An antibody Fv against ribosomal silencing factor RsfS

The surface of RsfS covered by this antibody Fv combined strands bearing hydrophobic and histidine side chains, loops carrying several aspartates, and an adjoining helix. The target came from Chloroflexota. All structures and binding outcomes described here were predicted by computation, and none was measured.

Target sequence: MQKTDIPNTVKEAQTGRSLQTLSQTPSRTLTLARLAVDAAADKKAENILLLDLHDLSMVADYFVICSGSNDRQLRAIADGIDDSLRKEHKARPHHIEGSDVGGWVLMDYGDLIIHIFAPSHRAHYNLEALWAKAPVLLRMQ

Starting design: VH: QVQLVQSGAEVKKPGASVKVSCKASGYTPTFLIIHWVRQAPGQGLEWMGYIRLYNGQAKYNEKFRGKATMTSDTSASTAYMELSSLRSDDTAVYYCARLLGFQNLLAYWGQGTTVTVSS VL: DIVMTQSPSTLSASVGDRVTITCKASQDIYSFLAWYQQKPGKAPKLLISDASTLQSGVPSRFSGSGSGTEFTLTISSLQPDDFATYFCQQTNRKPATFGQGTKLEIK

Computed backbone of the complex, before any changes:
């Protein structure tokens, strides 16, 4: 249940010789999504999902869905994601909507949308069921 | 509730271009996505693509790539669609619409803009 | 692209009749189907989402059913306001694709 689901061939410490999957390099948006999962995990978010909505959604290409146990943690998760994506890839959210006191924080990165829920709100809105057919690229408990 | 109000009907000659507007008024969510749908006379509906109103990011149905150009003016809460190199088969009603929440459902529609291309 | 095929193309009926309109998808779309009503010169109006979920403000005489590749819209007792063109749309994948429409005419 670690963030290390990147193909092992990419992990080999061979300089200069990697045969190319260059045409298959992960998109910038997928790279941001994976980093957001890591940042959420670092802030102890629970039940983290990365959904691949390519060719499915007319809203976004990826959802990251996770839970925090209280209002302070929802904010901490959002701040951790914001800091990490800004520092690592100079990515800023176009908008952050909701508040930690409302039980749902949404971070809009365009083709990536991050949903941070209190557990009761997550069950209520049930975005996983809405997109149940979407491939799950990453899952962390 | 968000209302979508479109610009008026246009009559154009082949080879010209036209720019249709769609103004969002009322409560406007910050991640508002405006979709464009066309309906040729007596025909069904065709999804053309969408634009994210507040950052101008557009995605096109491949069928309309090169024909349509979508832009936005965030300060005016307005999306635009420009059709270039007009031909008679571009004659249609062009609707803007928005989704219901995070679903692929076109729940809220503008009144439509009739574009007529004739010599 | 997922092709949506409606039948019939035109349906003649009288006030009070029960009518059924069918929509078929070229591949499994599970329950991800919407129904729209369109009157001449007007934008489409969403009636039903998720095959069977009636939208707020839509009369209860409208109902939808089906899953997989076959879906129906039923109007249990036609009213004068119901004579219009009806479209289905699959909401399973992009690009959004619509059926060609069914025109419901007064007999």
């Amino acid at each position: 249940m670690q963030k290390t689901d990147i193909p092992n061939t990419v992990k080999e410490a061979q300089t200069g010789r990697s045969l190319q999957t260059l045409s298959q390099t992960p998109s910038r948006t997928l790279t941001l999504a994976r980093l957001a999962v890591d940042a959420a995990a670092d802030k102890k978010a629970e039940n983290i999902l990365l959904l691949d909505l390519h060719d499915l959604s007319m809203v976004a290409d990826y959802f990251v869905i996770c839970s925090g146990s209280n209002d302070r943690q929802l904010r901490a998760i959002a701040d951790g994601i914001d800091d990490s994506l800004r520092k690592e890839h100079k990515a800023r959210p176009h908008h952050i909507e909701g508040s930690d006191v409302g039980g749902w924080v949404l971070m809009d990165y365009g083709d990536l949308i991050i949903h941070i829920f209190a557990p009761s709100h997550r069950a209520h809105y049930n975005l996983e069921a809405l997109w149940a057919k979407a491939p799950v690229l990453l899952r962390m408990q | 509730q968000v209302q979508l109000v479109q610009s008026g009907a246009e009559v154009k000659k082949p080879g010209a271009s036209v720019k249709v507007s769609c103004k969002a008024s009322g409560y406007t969510p910050t991640f508002l996505i405006i979709h464009w749908v066309r309906q040729a006379p007596g025909q069904g509906l065709e999804w053309m693509g969408y634009i994210r109103l507040y950052n101008g990011q557009a995605k096109y149905n491949e069928k309309f790539r090169g024909k349509a150009t979508m832009t936005s003016d965030t300060s005016a809460s307005t999306a635009y669609m420009e059709l270039s190199s007009l031909r008679s088969d571009d004659t249609a009603v062009y609707y803007c619409a928005r989704l219901l929440g995070f679903q692929n459902l076109l729940a809220y529609w503008g009144q439509g803009t009739t574009v007529t291309v004739s010599s | 692209d997922i092709v949506m095929t409606q039948s019939p193309s035109t349906l003649s009926a009288s006030v009070g009749d029960r009518v059924t309109i069918t929509c078929k998808a070229s591949q499994d779309i599970y329950s991800f189907l919407a129904w729209y009503q369109q009157k001449p010169g007007k934008a489409p109006k969403l009636l039903i989402s998720d095959a069977s979920t009636l939208q707020s403000g839509v009369p209860s005489r409208f109902s939808g059913s089906g899953s997989g590749t076959e879906f129906t819209l039923t109007i249990s007792s036609l009213q004068p306001d119901d004579f219009a063109t009806y479209f289905c749309q699959q909401t399973n994948r992009k690009p959004a694709t619509f059926g060609q429409g069914t025109k419901l005419e007064i007999k």

Residues are numbered sequentially along each chain, and those of the antibody are marked heavy or light.

Trial 1. On this prediction, heavy T30S left binding about the same. Serine preserved threonine's hydrogen bond to target H95 and added one to target E97. The extra bond brought no evident benefit, and the starting design remained the best design so far.

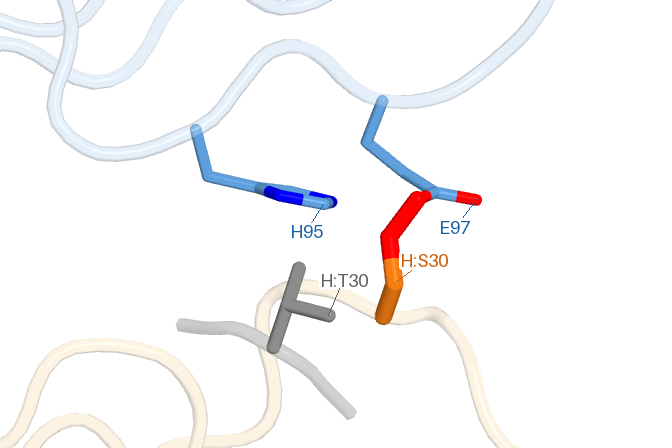
Heavy T30S beside target H95 and E97, with the old side chain gray, the new one orange and target residues blue. In every panel, a dashed line is a polar contact in that particular model; only those that persist from model to model count as bonds in the text.

Trial 2. When heavy Q103P was modeled, the complex was greatly destabilized. Glutamine had rested against target L130, but the variant could not be placed reliably on the target. Proline restricts the backbone and may have distorted CDR-H3. The replacement was dropped.

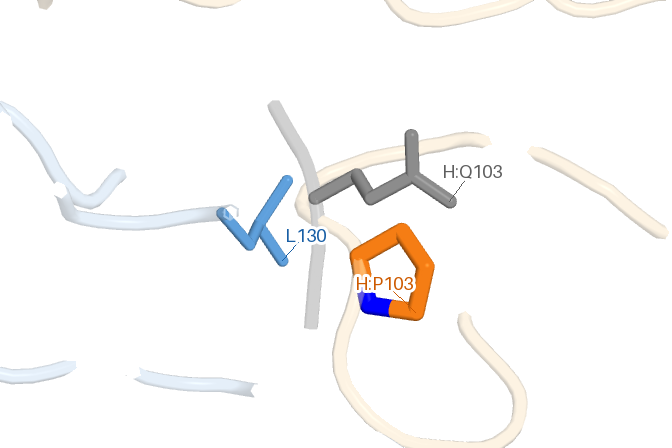
Heavy Q103P with target L130.

Trial 3. For light K94W, predicted binding held steady. Tryptophan retained the main-chain hydrogen bond with target D55 and reached target M58, but gave up lysine's salt bridge to target D61. Heavy K59 also lost its bridge to target D111. Nonpolar contact perhaps offset these losses, and lysine stayed.

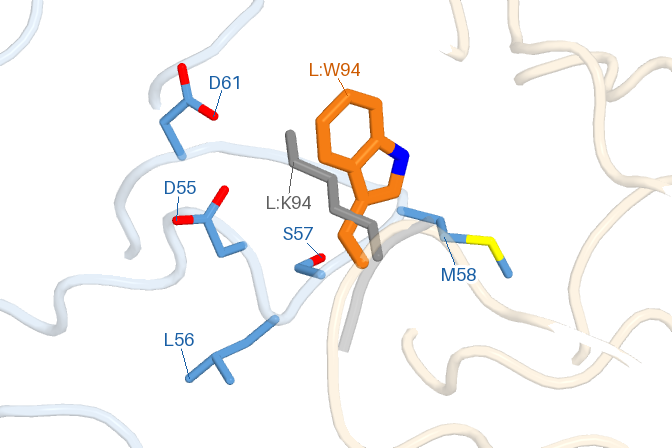
Light K94W with target D55, M58 and D61.

Trial 4. With heavy N104Q, the modeled interaction was undermined. Both amides bonded to the backbone of target L56 and M58, and glutamine also touched target W131. Light K94 lost its salt bridge to target D61, although trial 3 had tolerated that loss. The contacts offered no clear explanation, and asparagine was retained.

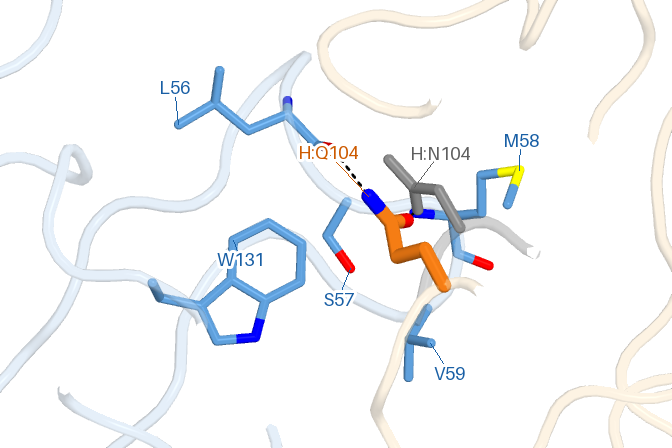
Heavy N104Q with target L56, M58 and W131.

Trial 5. In predicted binding, heavy F102M was on par with the best design so far. Phenylalanine had lain against target F63, W104, L106 and H115, whereas methionine met target H115 and L127. A flexible hydrophobic side chain apparently served as well as the ring, but it was not adopted.

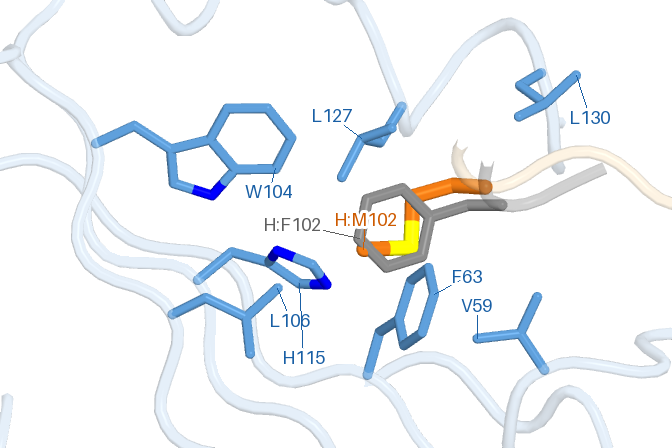
Heavy F102M among target F63, W104, L106, H115 and L127.

Trial 6. The computed effect of light F32K was improved target engagement. Phenylalanine had leaned on target K133. Lysine instead donated a hydrogen bond to the backbone of target L130, and heavy N104 gained contact with target W131. An available carbonyl near the helix end plausibly suited the ammonium group. The replacement was carried forward.

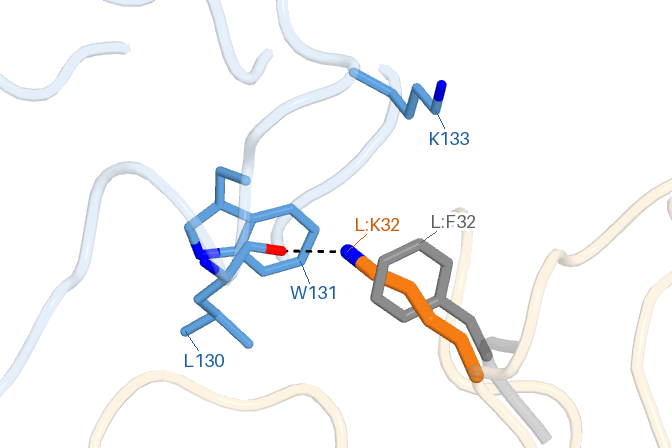
Light F32K with target L130, W131 and K133.

Trial 7. On this prediction, heavy Q103T made binding stronger. Threonine touched target L130 as glutamine had, while light K94 lost some contact with target D55. These contacts did not explain the gain, though a short, branched side chain may have steadied the loop. Threonine was kept.

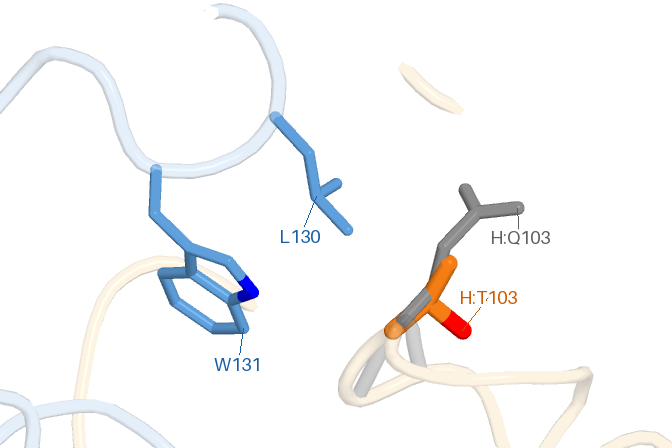
Heavy Q103T with target L130 and W131.

Trial 8. When heavy N55Y and heavy Q57N were modeled together, the complex was about as stable as before. Tyrosine maintained the hydrogen bond to target H94, and heavy position 57 still only grazed target D111. Heavy F31 reached target I113, while heavy R52 lost a salt bridge to target D111. Neither replacement was kept.

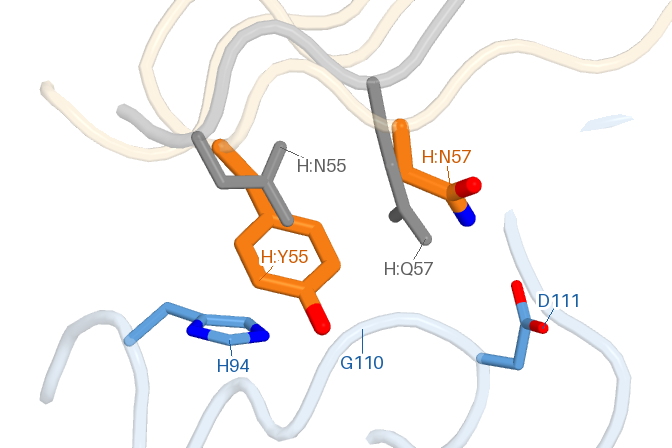
Heavy N55Y and Q57N with target H94, G110 and D111.

Trial 9. For heavy Y27L, computed binding was steady. Tyrosine's hydrogen bond to target E97 disappeared, leucine found no lasting contact, and the antibody shifted on the target. That bond therefore seemed dispensable, although tyrosine remained in the design.

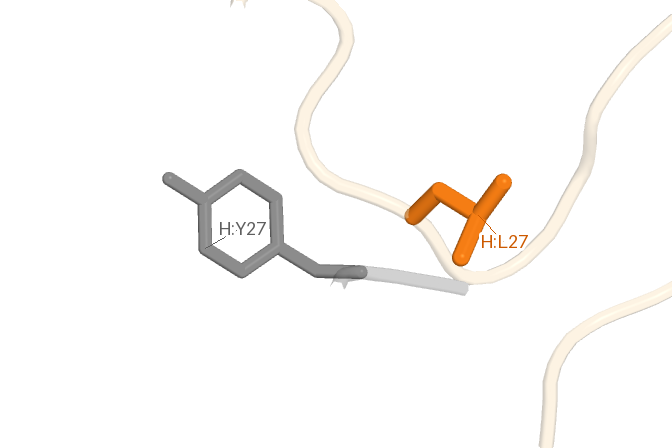
Heavy Y27L, with the old binder laid onto the new pose and no target residue near enough to draw.

Trial 10. With heavy Y54F, the predicted strength of the interaction was undisturbed. Tyrosine had lain against target H94, and without the hydroxyl the ring made no persistent contact. This contact probably contributed little, and the replacement was set aside.

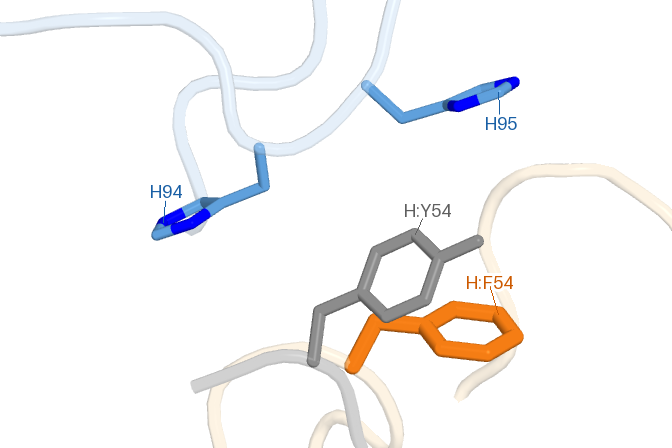
Heavy Y54F with target H94 and H95.

Trial 11. In predicted binding, heavy R52D together with heavy N104F was far inferior to the best design so far. Arginine had bonded to the backbone of target V59 and G110 and paired with target D111, while asparagine had bonded to the backbone of target L56 and M58. No dependable arrangement emerged for the variant. Aspartate may have been repelled by the acidic loop, and phenylalanine lacked side-chain hydrogen-bonding groups, but neither could be blamed alone. Both were discarded.

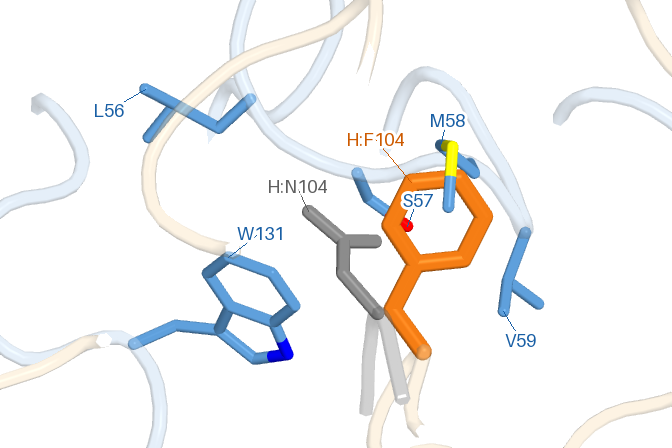
Heavy N104F, with the variant laid onto the earlier design's pose, near target L56, M58 and W131.

Trial 12. The computed effect of heavy Y50I was reduced target engagement. Tyrosine had pressed against target M58, whereas isoleucine only brushed target M58 and V59. Losses elsewhere included the salt bridge from heavy R52 to target D111. The broad ring probably enclosed the methionine better, and it was retained.

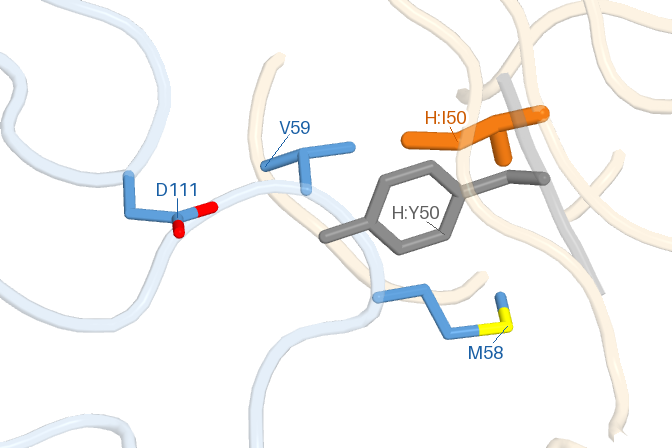
Heavy Y50I with target M58, V59 and D111.

Trial 13. On this prediction, light Y30W made binding no different. Both rings lay along target K133, so the larger one apparently had little to add. Tyrosine stayed.

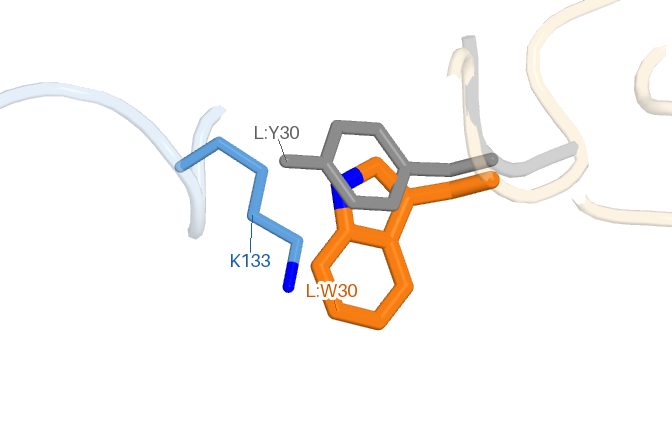
Light Y30W with target K133.

Trial 14. When heavy N55S and heavy L106F were modeled together, the complex was stabilized. Serine still touched target H94 but lacked asparagine's hydrogen bond. Phenylalanine reached target M58, where leucine had made no consistent contact, and heavy F31 met target I113. Fuller burial of the methionine was a plausible cause, although neither replacement was tested alone. Both were carried forward.

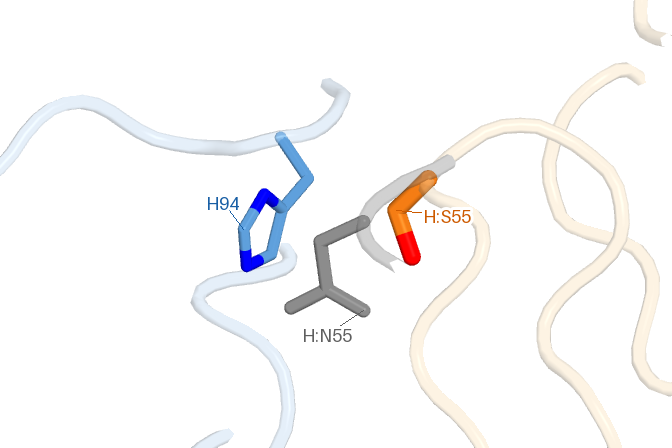
Heavy N55S with target H94.

Trial 15. For heavy F102G, predicted binding was far lower. Glycine preserved the backbone hydrogen bond to target W131 but lost the ring's contacts with target V59, F63, W104, L106, H115 and L127. Links from other residues to target D61 and D111 also broke. Since methionine had been tolerated, this hollow seemed to need hydrophobic bulk more than aromaticity. Phenylalanine was retained.

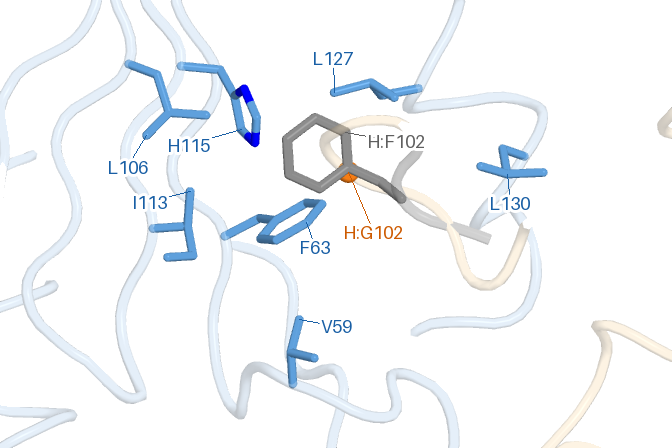
Heavy F102G among target V59, F63, L106, H115 and L127.

Trial 16. With heavy P29N, the modeled interaction was undisturbed. Both residues only skimmed target E97, which suggested a peripheral position. The replacement was not kept.

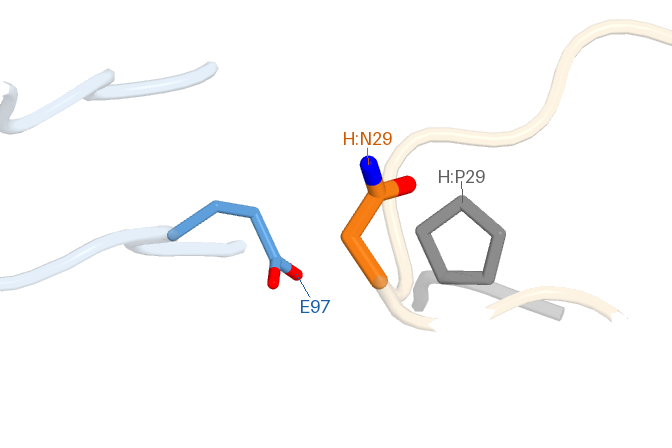
Heavy P29N with target E97.

The best design overall carried light F32K and heavy N55S, Q103T and L106F, and its predicted binding was far better than that of the starting design.

Final design: VH: QVQLVQSGAEVKKPGASVKVSCKASGYTPTFLIIHWVRQAPGQGLEWMGYIRLYSGQAKYNEKFRGKATMTSDTSASTAYMELSSLRSDDTAVYYCARLLGFTNLFAYWGQGTTVTVSS VL: DIVMTQSPSTLSASVGDRVTITCKASQDIYSKLAWYQQKPGKAPKLLISDASTLQSGVPSRFSGSGSGTEFTLTISSLQPDDFATYFCQQTNRKPATFGQGTKLEIK

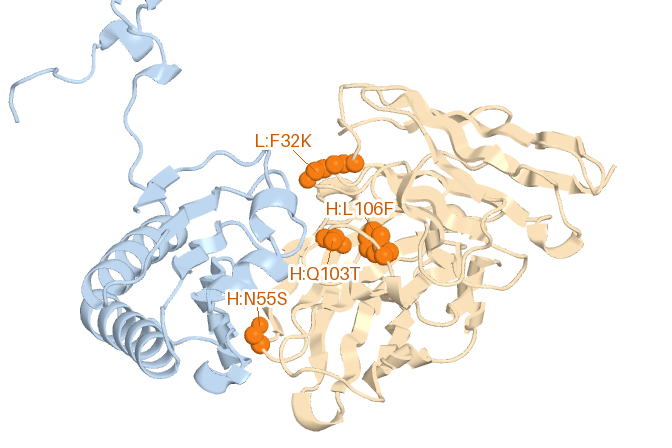
The final complex, with the target pale blue, the binder pale orange and side chains that differ from the start as orange spheres.

The predictions favored nonpolar contact at two sites. Target M58 was surrounded by residues including heavy H35, W47, Y50, L99 and F106 and light A96, with tyrosine preferred to isoleucine at heavy 50. The hollow around target F63, W104 and H115 called for a large hydrophobic side chain at heavy 102.

Around these sites, the favored design bonded to the target's backbone through heavy R52, heavy N104, light K32 and light K94. Basic side chains at heavy 52 and 59 and light 93 and 94 paired with target aspartates, and threonine was preferred at heavy 103. The replacements tried at heavy 27, 29, 30 and 54 and light 30 mattered little. The predictions argued against glycine at heavy 102, proline at heavy 103, a longer amide at heavy 104, and an acid at heavy 52 combined with a bulky ring at heavy 104.